# Tuning a helical minibinder against a BsuPI domain

The target is an intracellular proteinase inhibitor BsuPI domain-containing protein from Paenibacillaceae, and the sequence used here may be a single domain of it. Its binding site spreads over several strands and their neighbouring loops, where tyrosines and aliphatic side chains lie among charged residues.

Target sequence: MNLDYEAKVVFIPETGKRGERVTMKVDYENVDPSESDRSVLRISEYGIYDVMKKEGDRSFSWSYSIPWEAPLRTYEIEVYVLDAQGNKGPIQSVRYQVSG

The binder is an 80-residue miniprotein that meets this site with an N-terminal loop and two helices.

Starting design: MEENAEELTVEELKENLQEKEAAFRVLYAELIRLRARAAQGGGNEEVEEEIRFAQRMLATIAAMMARIFAVYERKKREQQ

Modelled complex:
């Protein structure tokens, strides 16, 4: 696996509101399509560990309903690929703000 | 909730459970701190919201761990 890949957020609302369902889309660059079998999303502080929906060879999406009690702050979302053998690539971070 | 645990391998399910257990421990400690703060007269609407959020997330983590563990055990038996 190329360990120098980069996760690029290609779609996410700039901010989200509590009670809304939000979708994030990620494309990975500098990785061979055969090496990007699955993508995992983590928000470790809250025990979130999801396999993202595959949209294409290197494209993945994830949707989540923002809880009504969620603190109004910026959350750090981690994403990474798994190849067909289950090898984990470098973790990439995406920040997302819940504003209202 | 989380997507289909059936898409995860046994090792990924184990890692998922480990992450959730760690998050549960930290969040539970935070809930205890928040309740103590509220009991000592430091409570307000913001603290009460943080308490409700912690309670909701703890319940969610516990429910998901039970579901994921069931899938993990089944898949582990199938490796035999």
């Amino acid at each position: 696996m190329n360990l120098d890949y980069e996760a690029k957020v290609v779609f996410i609302p700039e901010t989200g509101k509590r009670g809304e369902r939000v979708t994030m889309k990620v494309d990975y660059e500098n990785v061979d399509p055969s090496e990007s079998d699955r993508s995992v999303l983590r928000i470790s502080e809250y025990g979130i560990y999801d396999v993202m929906k595959k949209e294409g060879d290197r494209s993945f999406s994830w949707s989540y309903s923002i809880p009504w009690e969620a603190p109004l702050r910026t959350y750090e979302i981690e994403v990474y690929v798994l190849d067909a053998q289950g090898n984990k690539g470098p973790i990439q971070s995406v920040r997302y703000q819940v504003s209202g | 909730m989380e997507e289909n645990a059936e898409e995860l391998t046994v090792e990924e399910l184990k890692e998922n459970l480990q992450e959730k257990e760690a998050a549960f421990r930290v969040l539970y400690a935070e809930l205890i701190r928040l309740r103590a703060r509220a009991a000592q007269g430091g409570g307000n609407e913001e603290v009460e919201e943080e308490i409700r959020f912690a309670q909701r997330m703890l319940a969610t983590i516990a429910a998901m761990m039970a579901r994921i563990f069931a899938v993990y055990e089944r898949k582990k038996r199938e490796q035999q």

All structures and binding changes described here are computational predictions, with nothing measured at the bench.

In the starting design, the binder's L8 rests against target V51. Along helix 1, the binder's E12, E15 and E19 form salt bridges with a basic patch made of target R38, R42 and K88, while binder N16 lies against target Y49. Farther along, the binder's A23, F53, M57 and I61 gather around target Y46. Every mutation below is in the binder, and each mutant is built on the best design so far and compared with it.

## Helix 1 at the Y46 loop and the basic patch

In terms of predicted binding, A23S is a step backward from the starting design. The alanine, on helix 1, sits against the ring of target Y46, whereas serine makes a hydrogen bond to the backbone of target S44. Other contacts change too: binder E15 loses target R42 and Y49, and binder E3 comes near the like charge of target D50. The new hydrogen bond apparently does not repay these costs, and A23 stays.

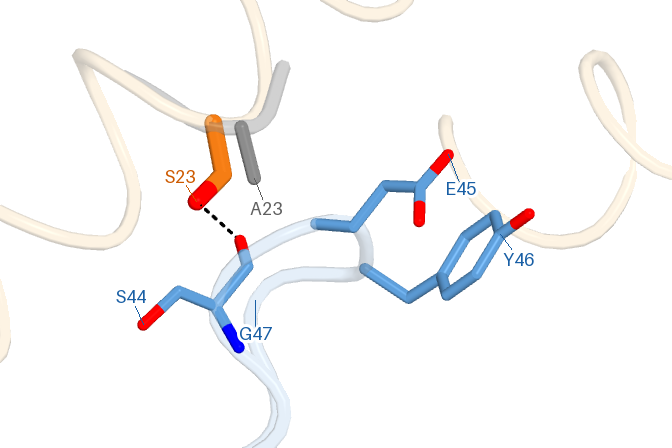
A23S beside target S44, E45, Y46 and G47, with the old side chain in gray, the new one in orange and target residues in blue. The close-ups each come from a single predicted structure, whose polar contacts are dashed; a bond that most other predictions lack is treated as absent in the text.

Our model suggests that E15R, also on helix 1, hinders recognition of the target. The glutamate pairs with target R42 and K88 and leans on target Y49. The arginine mutant cannot be placed reliably, so its contacts are unknown. A likely explanation is that reversing the charge turns attraction to the basic patch into repulsion. E15 is kept.

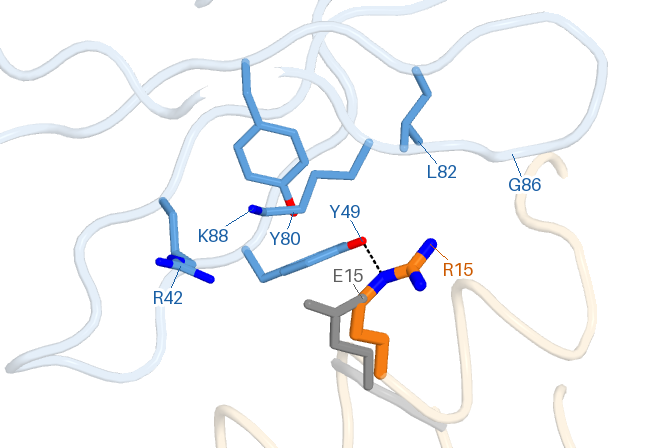
E15R with target R42, Y49, Y80, L82 and K88.

## The N-terminal loop and the start of helix 1

The computed effect of L8M on binding is positive. In the N-terminal loop, leucine touches target V51, while methionine reaches target Y49. Binder E3 also settles against target Y49 and D50, although binder F53 loses touch with target P67. Methionine is longer and more flexible than leucine, and its sulfur often sits well against aromatic rings, which may explain the gain. L8M is carried forward.

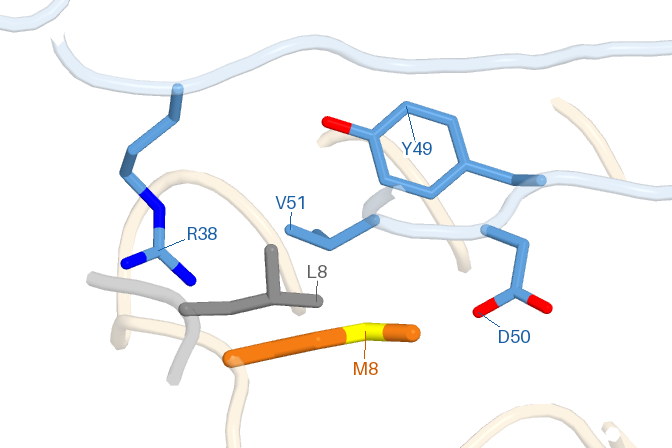
L8M with target R38, Y49, D50 and V51.

For modelled binding, E12M is an improvement over the best design so far. This helix 1 glutamate forms a salt bridge with target R38 and touches target Y49 and L82. Methionine gives up the salt bridge but stays in contact with all three residues. The tyrosine ring, the leucine and the aliphatic stem of the arginine probably make this spot better suited to a nonpolar side chain than to a carboxylate, which is costly to strip of water. E12M joins L8M.

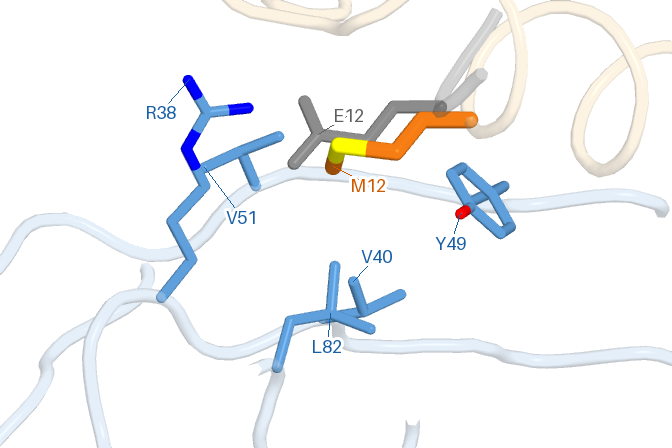
E12M among target R38, V40, Y49, V51 and L82.

## The helices against the target's tyrosines

The prediction is that F53Y does not appreciably affect recognition of the target. On helix 2, phenylalanine nestles among target Y46, E69, A70 and P71, while tyrosine only grazes target R18 and E69. The contacts do not explain why so much lost packing costs so little. With no clear gain, F53 stays.

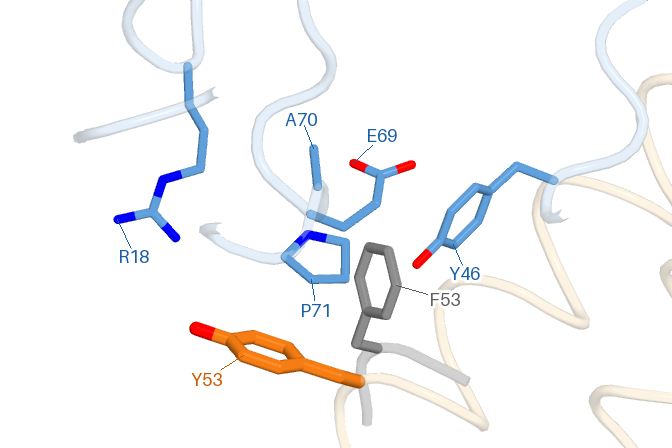
F53Y with target R18, Y46, E69, A70 and P71.

The predicted effect of N16L on binding is strongly negative. The asparagine on helix 1 lies against target Y49, but leucine finds no lasting contact and the binder adopts a different pose. The two residues are similar in size, so losing the polar amide may be what matters. An aromatic neighbour does not always call for a hydrophobic partner, and N16 is retained.

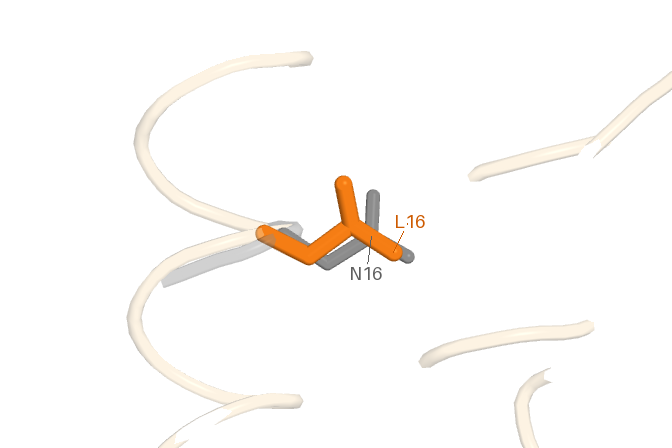
N16L, with the old binder laid onto the new pose and no target residue close enough to be drawn.

## The periphery of the interface

Taken together, G42E, E48A and M65Y improve on the best design so far in predicted binding. Binder position 42 is in a loop and positions 48 and 65 are on helix 2, and none holds a steady contact with the target before or after. Elsewhere, binder I61 regains the contact with target Y46 that it had in the starting design. An indirect effect on how the helices sit is possible, but the gain cannot be assigned to any one mutation. All three are carried forward.

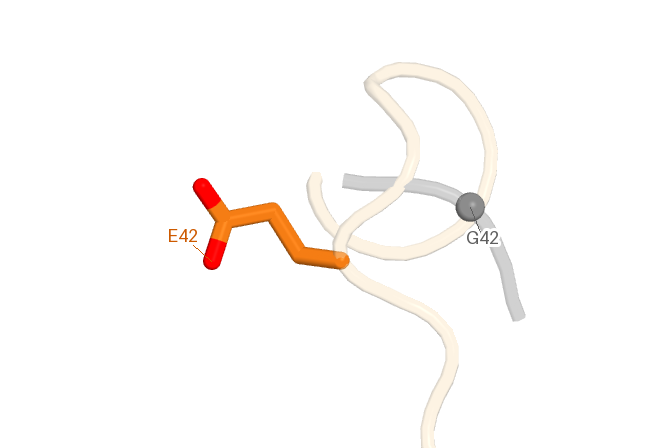
G42E, with the old binder superimposed on the new pose and no target residue near enough to be drawn.

Our model suggests that E7L leaves recognition of the target about the same. This loop residue forms a hydrogen bond to target R38 through its own backbone, which leucine does just as glutamate did. That probably explains why the side chain matters little. The design keeps E7.

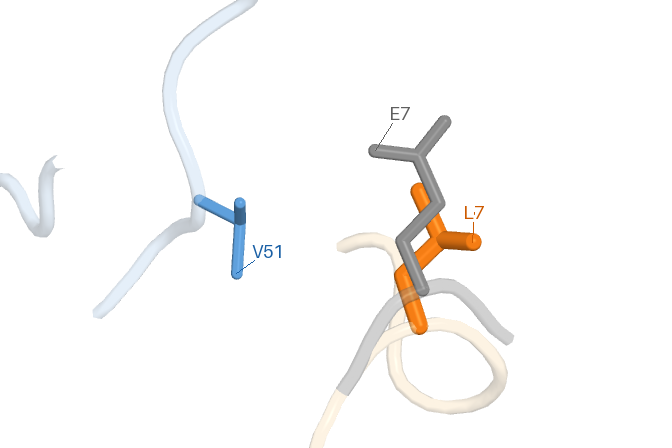
E7L near target V51.

## The middle of helix 1

The effect of N16V on binding is computed to be strongly negative. Valine touches target Y49 as asparagine does, but binder M12 loses that ring, and binder E3 and N4 lose their packing and backbone hydrogen bond, respectively, with target D50. Valine is nonpolar and branches close to the backbone, and either feature could unsettle the surrounding fit. The mutant is dropped.

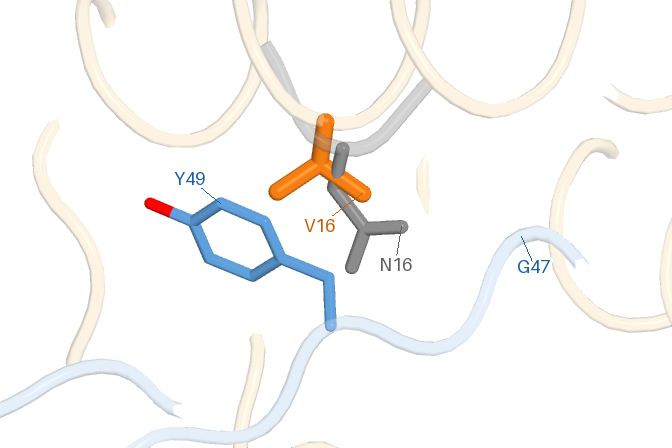
N16V beside target G47 and Y49.

In terms of expected binding, the combination of E2A, N16L and E19T is a large step backward. Binder position 2, in the loop, only brushes target D50 either way, and leucine at 16 this time stays against target Y49. Binder E19 has a salt bridge to target R42 and a hydrogen bond to target S44, while threonine merely touches target R42 and G47. Binder E3 and N4 also lose hydrogen bonds to target Y49 and D50. Since N16L alone was already very damaging, the cost of the other mutations is uncertain. None is kept.

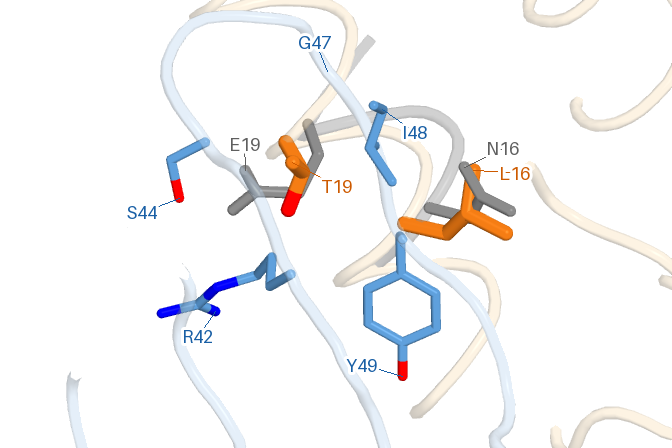
E19T and N16L with target R42, S44, G47, I48 and Y49.

The model indicates that N16H hinders recognition of the target. Histidine preserves the contact with target Y49, but the backbone hydrogen bond from binder N4 to target D50 disappears. The setback is smaller than with leucine or valine, perhaps because histidine remains polar even though it is bulkier than asparagine. N16 stays.

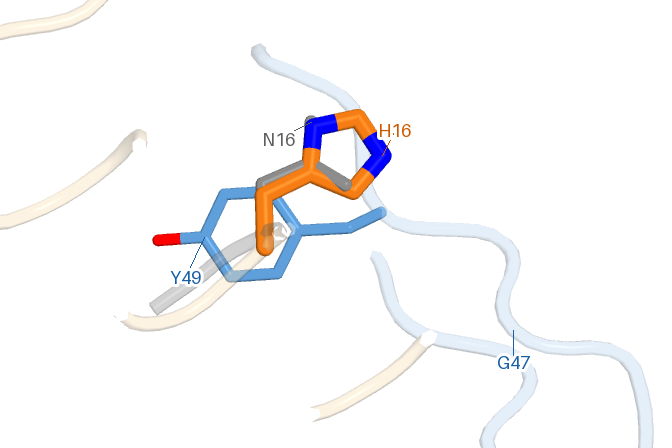
N16H beside target G47 and Y49.

The joint effect of E7N, N16H and E19Q on predicted binding is strongly negative. Binder position 7 keeps its backbone hydrogen bond to target R38, and histidine again meets target Y49. Glutamine at 19 holds the hydrogen bond to target S44 but, being uncharged, loses the salt bridge to target R42. Binder E3 and N4 lose hydrogen bonds as well. This discarded mutant fares worse than N16H alone, which points toward the missing charge, although E19Q is not tested by itself.

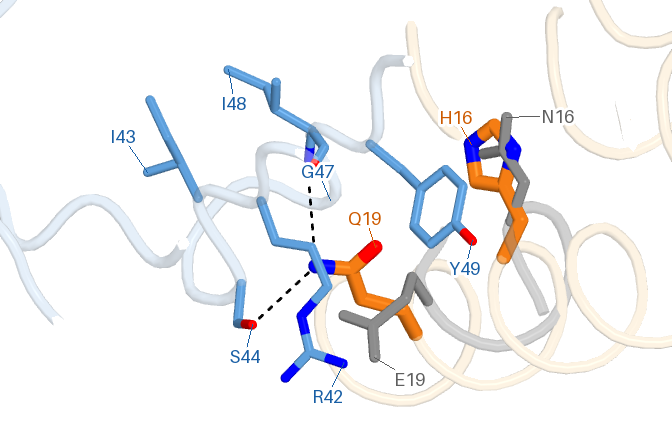
E19Q and N16H with target R42, S44, G47 and Y49.

For computed binding, N16M falls far behind the best design so far. Methionine takes over the contact with target Y49, yet the N-terminal loop loosens: binder M1 leaves target Y64, and binder E3 loses its hydrogen bond to the backbone of target Y49 and its packing with target D50. Methionine is unbranched, so branching alone cannot account for the results at this position. A need for a compact polar side chain fits all four replacements, and asparagine remains.

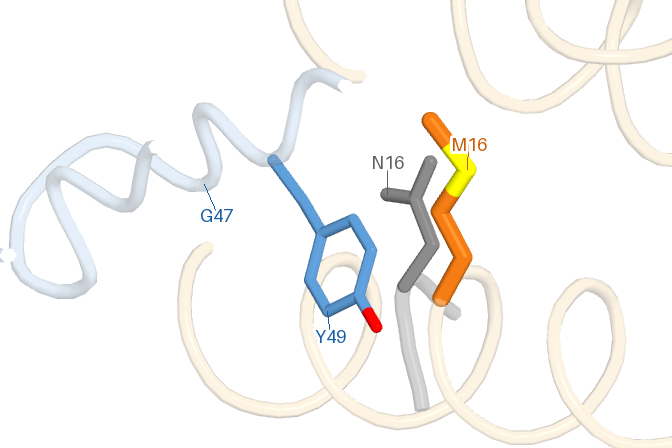
N16M beside target G47 and Y49.

## Around the target's Y46 loop

Our model suggests that A23L weakens recognition of the target. Leucine still touches target Y46 from helix 1, but contacts rearrange along the binder. Its E15 and N16 gain hydrogen bonds to target Y49, while its E19 loses the bond to target S44, its E7 the bond to target R38, and its M8 the contact with target V51. The larger side chain may nudge the helix out of position. Together with the serine result, this suggests a spot for something both small and nonpolar, and A23 stays.

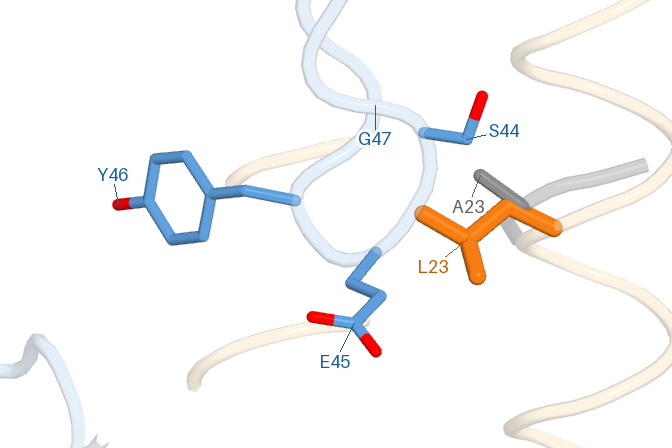
A23L with target S44, E45, Y46 and G47.

The modelled effect of combining E2S, E19D and I61R is negative for binding. Binder position 2 still only skims target D50. Aspartate at 19 keeps the salt bridge to target R42, but the shorter side chain loses the hydrogen bond to target S44. On helix 2, isoleucine at 61 lies against target Y46, whereas arginine meets target G47 instead. Binder E3 and N4 also lose contacts with target D50. Either helix mutation could be responsible, and none of the three is kept.

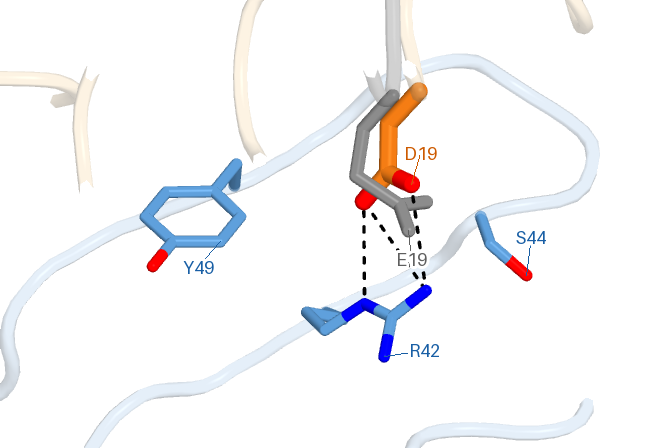
E19D with target R42, S44 and Y49.

## The binder's loop beside target R38

In terms of predicted binding, T9Q is a step backward from the best design so far. Threonine and glutamine alike make only glancing contact with target R38. Binder N16 gains a hydrogen bond to the backbone of target Y49, but on helix 2, binder R56 loses its salt bridge to target E69 and binder F53 loses target A70. Those losses may account for the result, though the local contacts do not explain how they arise. T9 is retained.

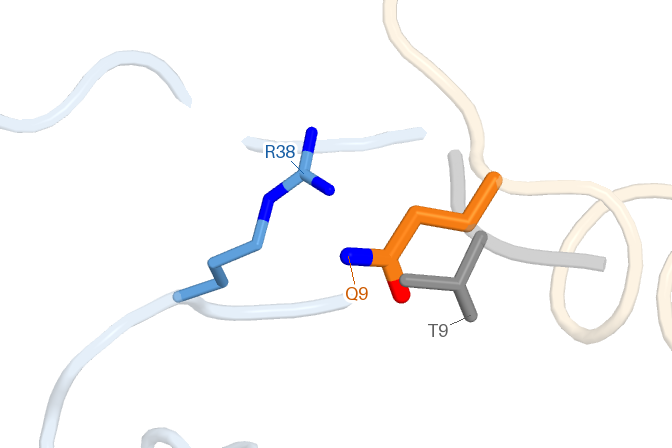
T9Q near target R38.

The model predicts that M8V severely hinders recognition of the target. In the best design so far, this methionine spans target Y49 and V51, while valine scarcely reaches target R38 and V51. The pose shifts, binder M1 leaves target Y64, and binder E3 loses contacts with target Y49 and D50. With methionine favored over both leucine and valine, reach seems to matter here more than hydrophobicity alone. M8 stays.

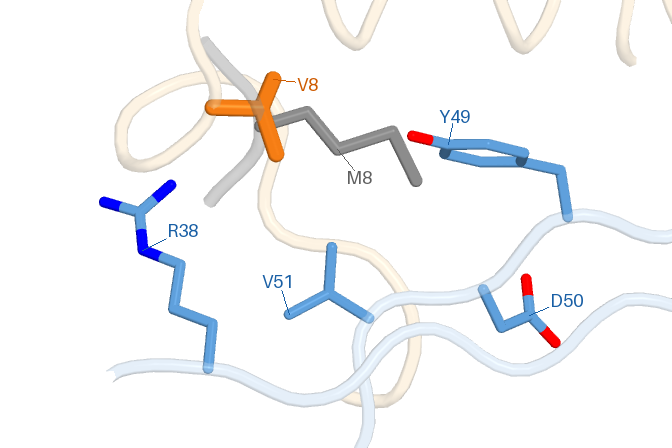
M8V with target R38, Y49, D50 and V51.

## The whole interface

The best design overall carries L8M, E12M, G42E, E48A and M65Y. It is predicted to bind far better than the starting design, and its interface is modelled with confidence.

Final design: MEENAEEMTVEMLKENLQEKEAAFRVLYAELIRLRARAAQGEGNEEVAEEIRFAQRMLATIAAMYARIFAVYERKKREQQ

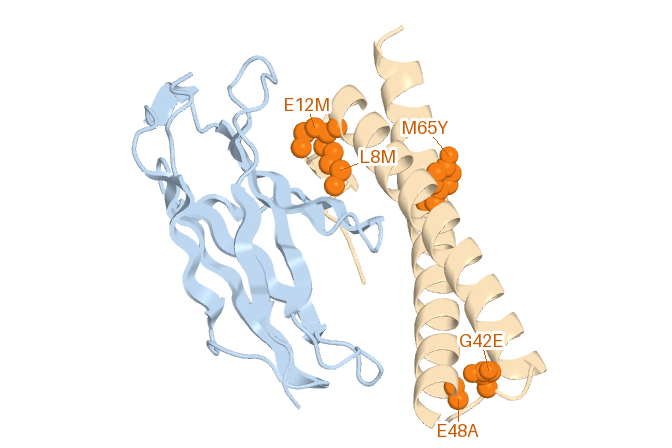
The final complex, with the target in pale blue, the binder in pale orange and the side chains that differ from the start as orange spheres.

The predictions favor a binder that covers target Y49 with long, flexible, nonpolar side chains: methionine at 8, which also reaches target V51, and methionine at 12, which also reaches target L82. Beside the same ring, they favor a compact polar asparagine at binder position 16. The basic patch is best met by glutamates, with binder E15 pairing with target R42 and K88, and binder E19 linking target R42 and S44, although the evidence at 19 comes only from combined mutations.

Around target Y46, the favored design has a small alanine at 23 alongside the hydrophobic F53, M57 and I61, with tyrosine tolerated at 53 and binder R56 pairing with target E69. At the other end, the binder's M1, E3 and N4 lie along target I48 to V51, and their contacts are often lost in poorer mutants.

The predictions argue against a positive charge at binder position 15, hydrophobic or bulkier residues at 16, a short branched residue at 8, a polar or larger one at 23, and glutamine at 9. They also caution against judging a mutation by a single new contact, since that contact can come at the expense of others across the interface.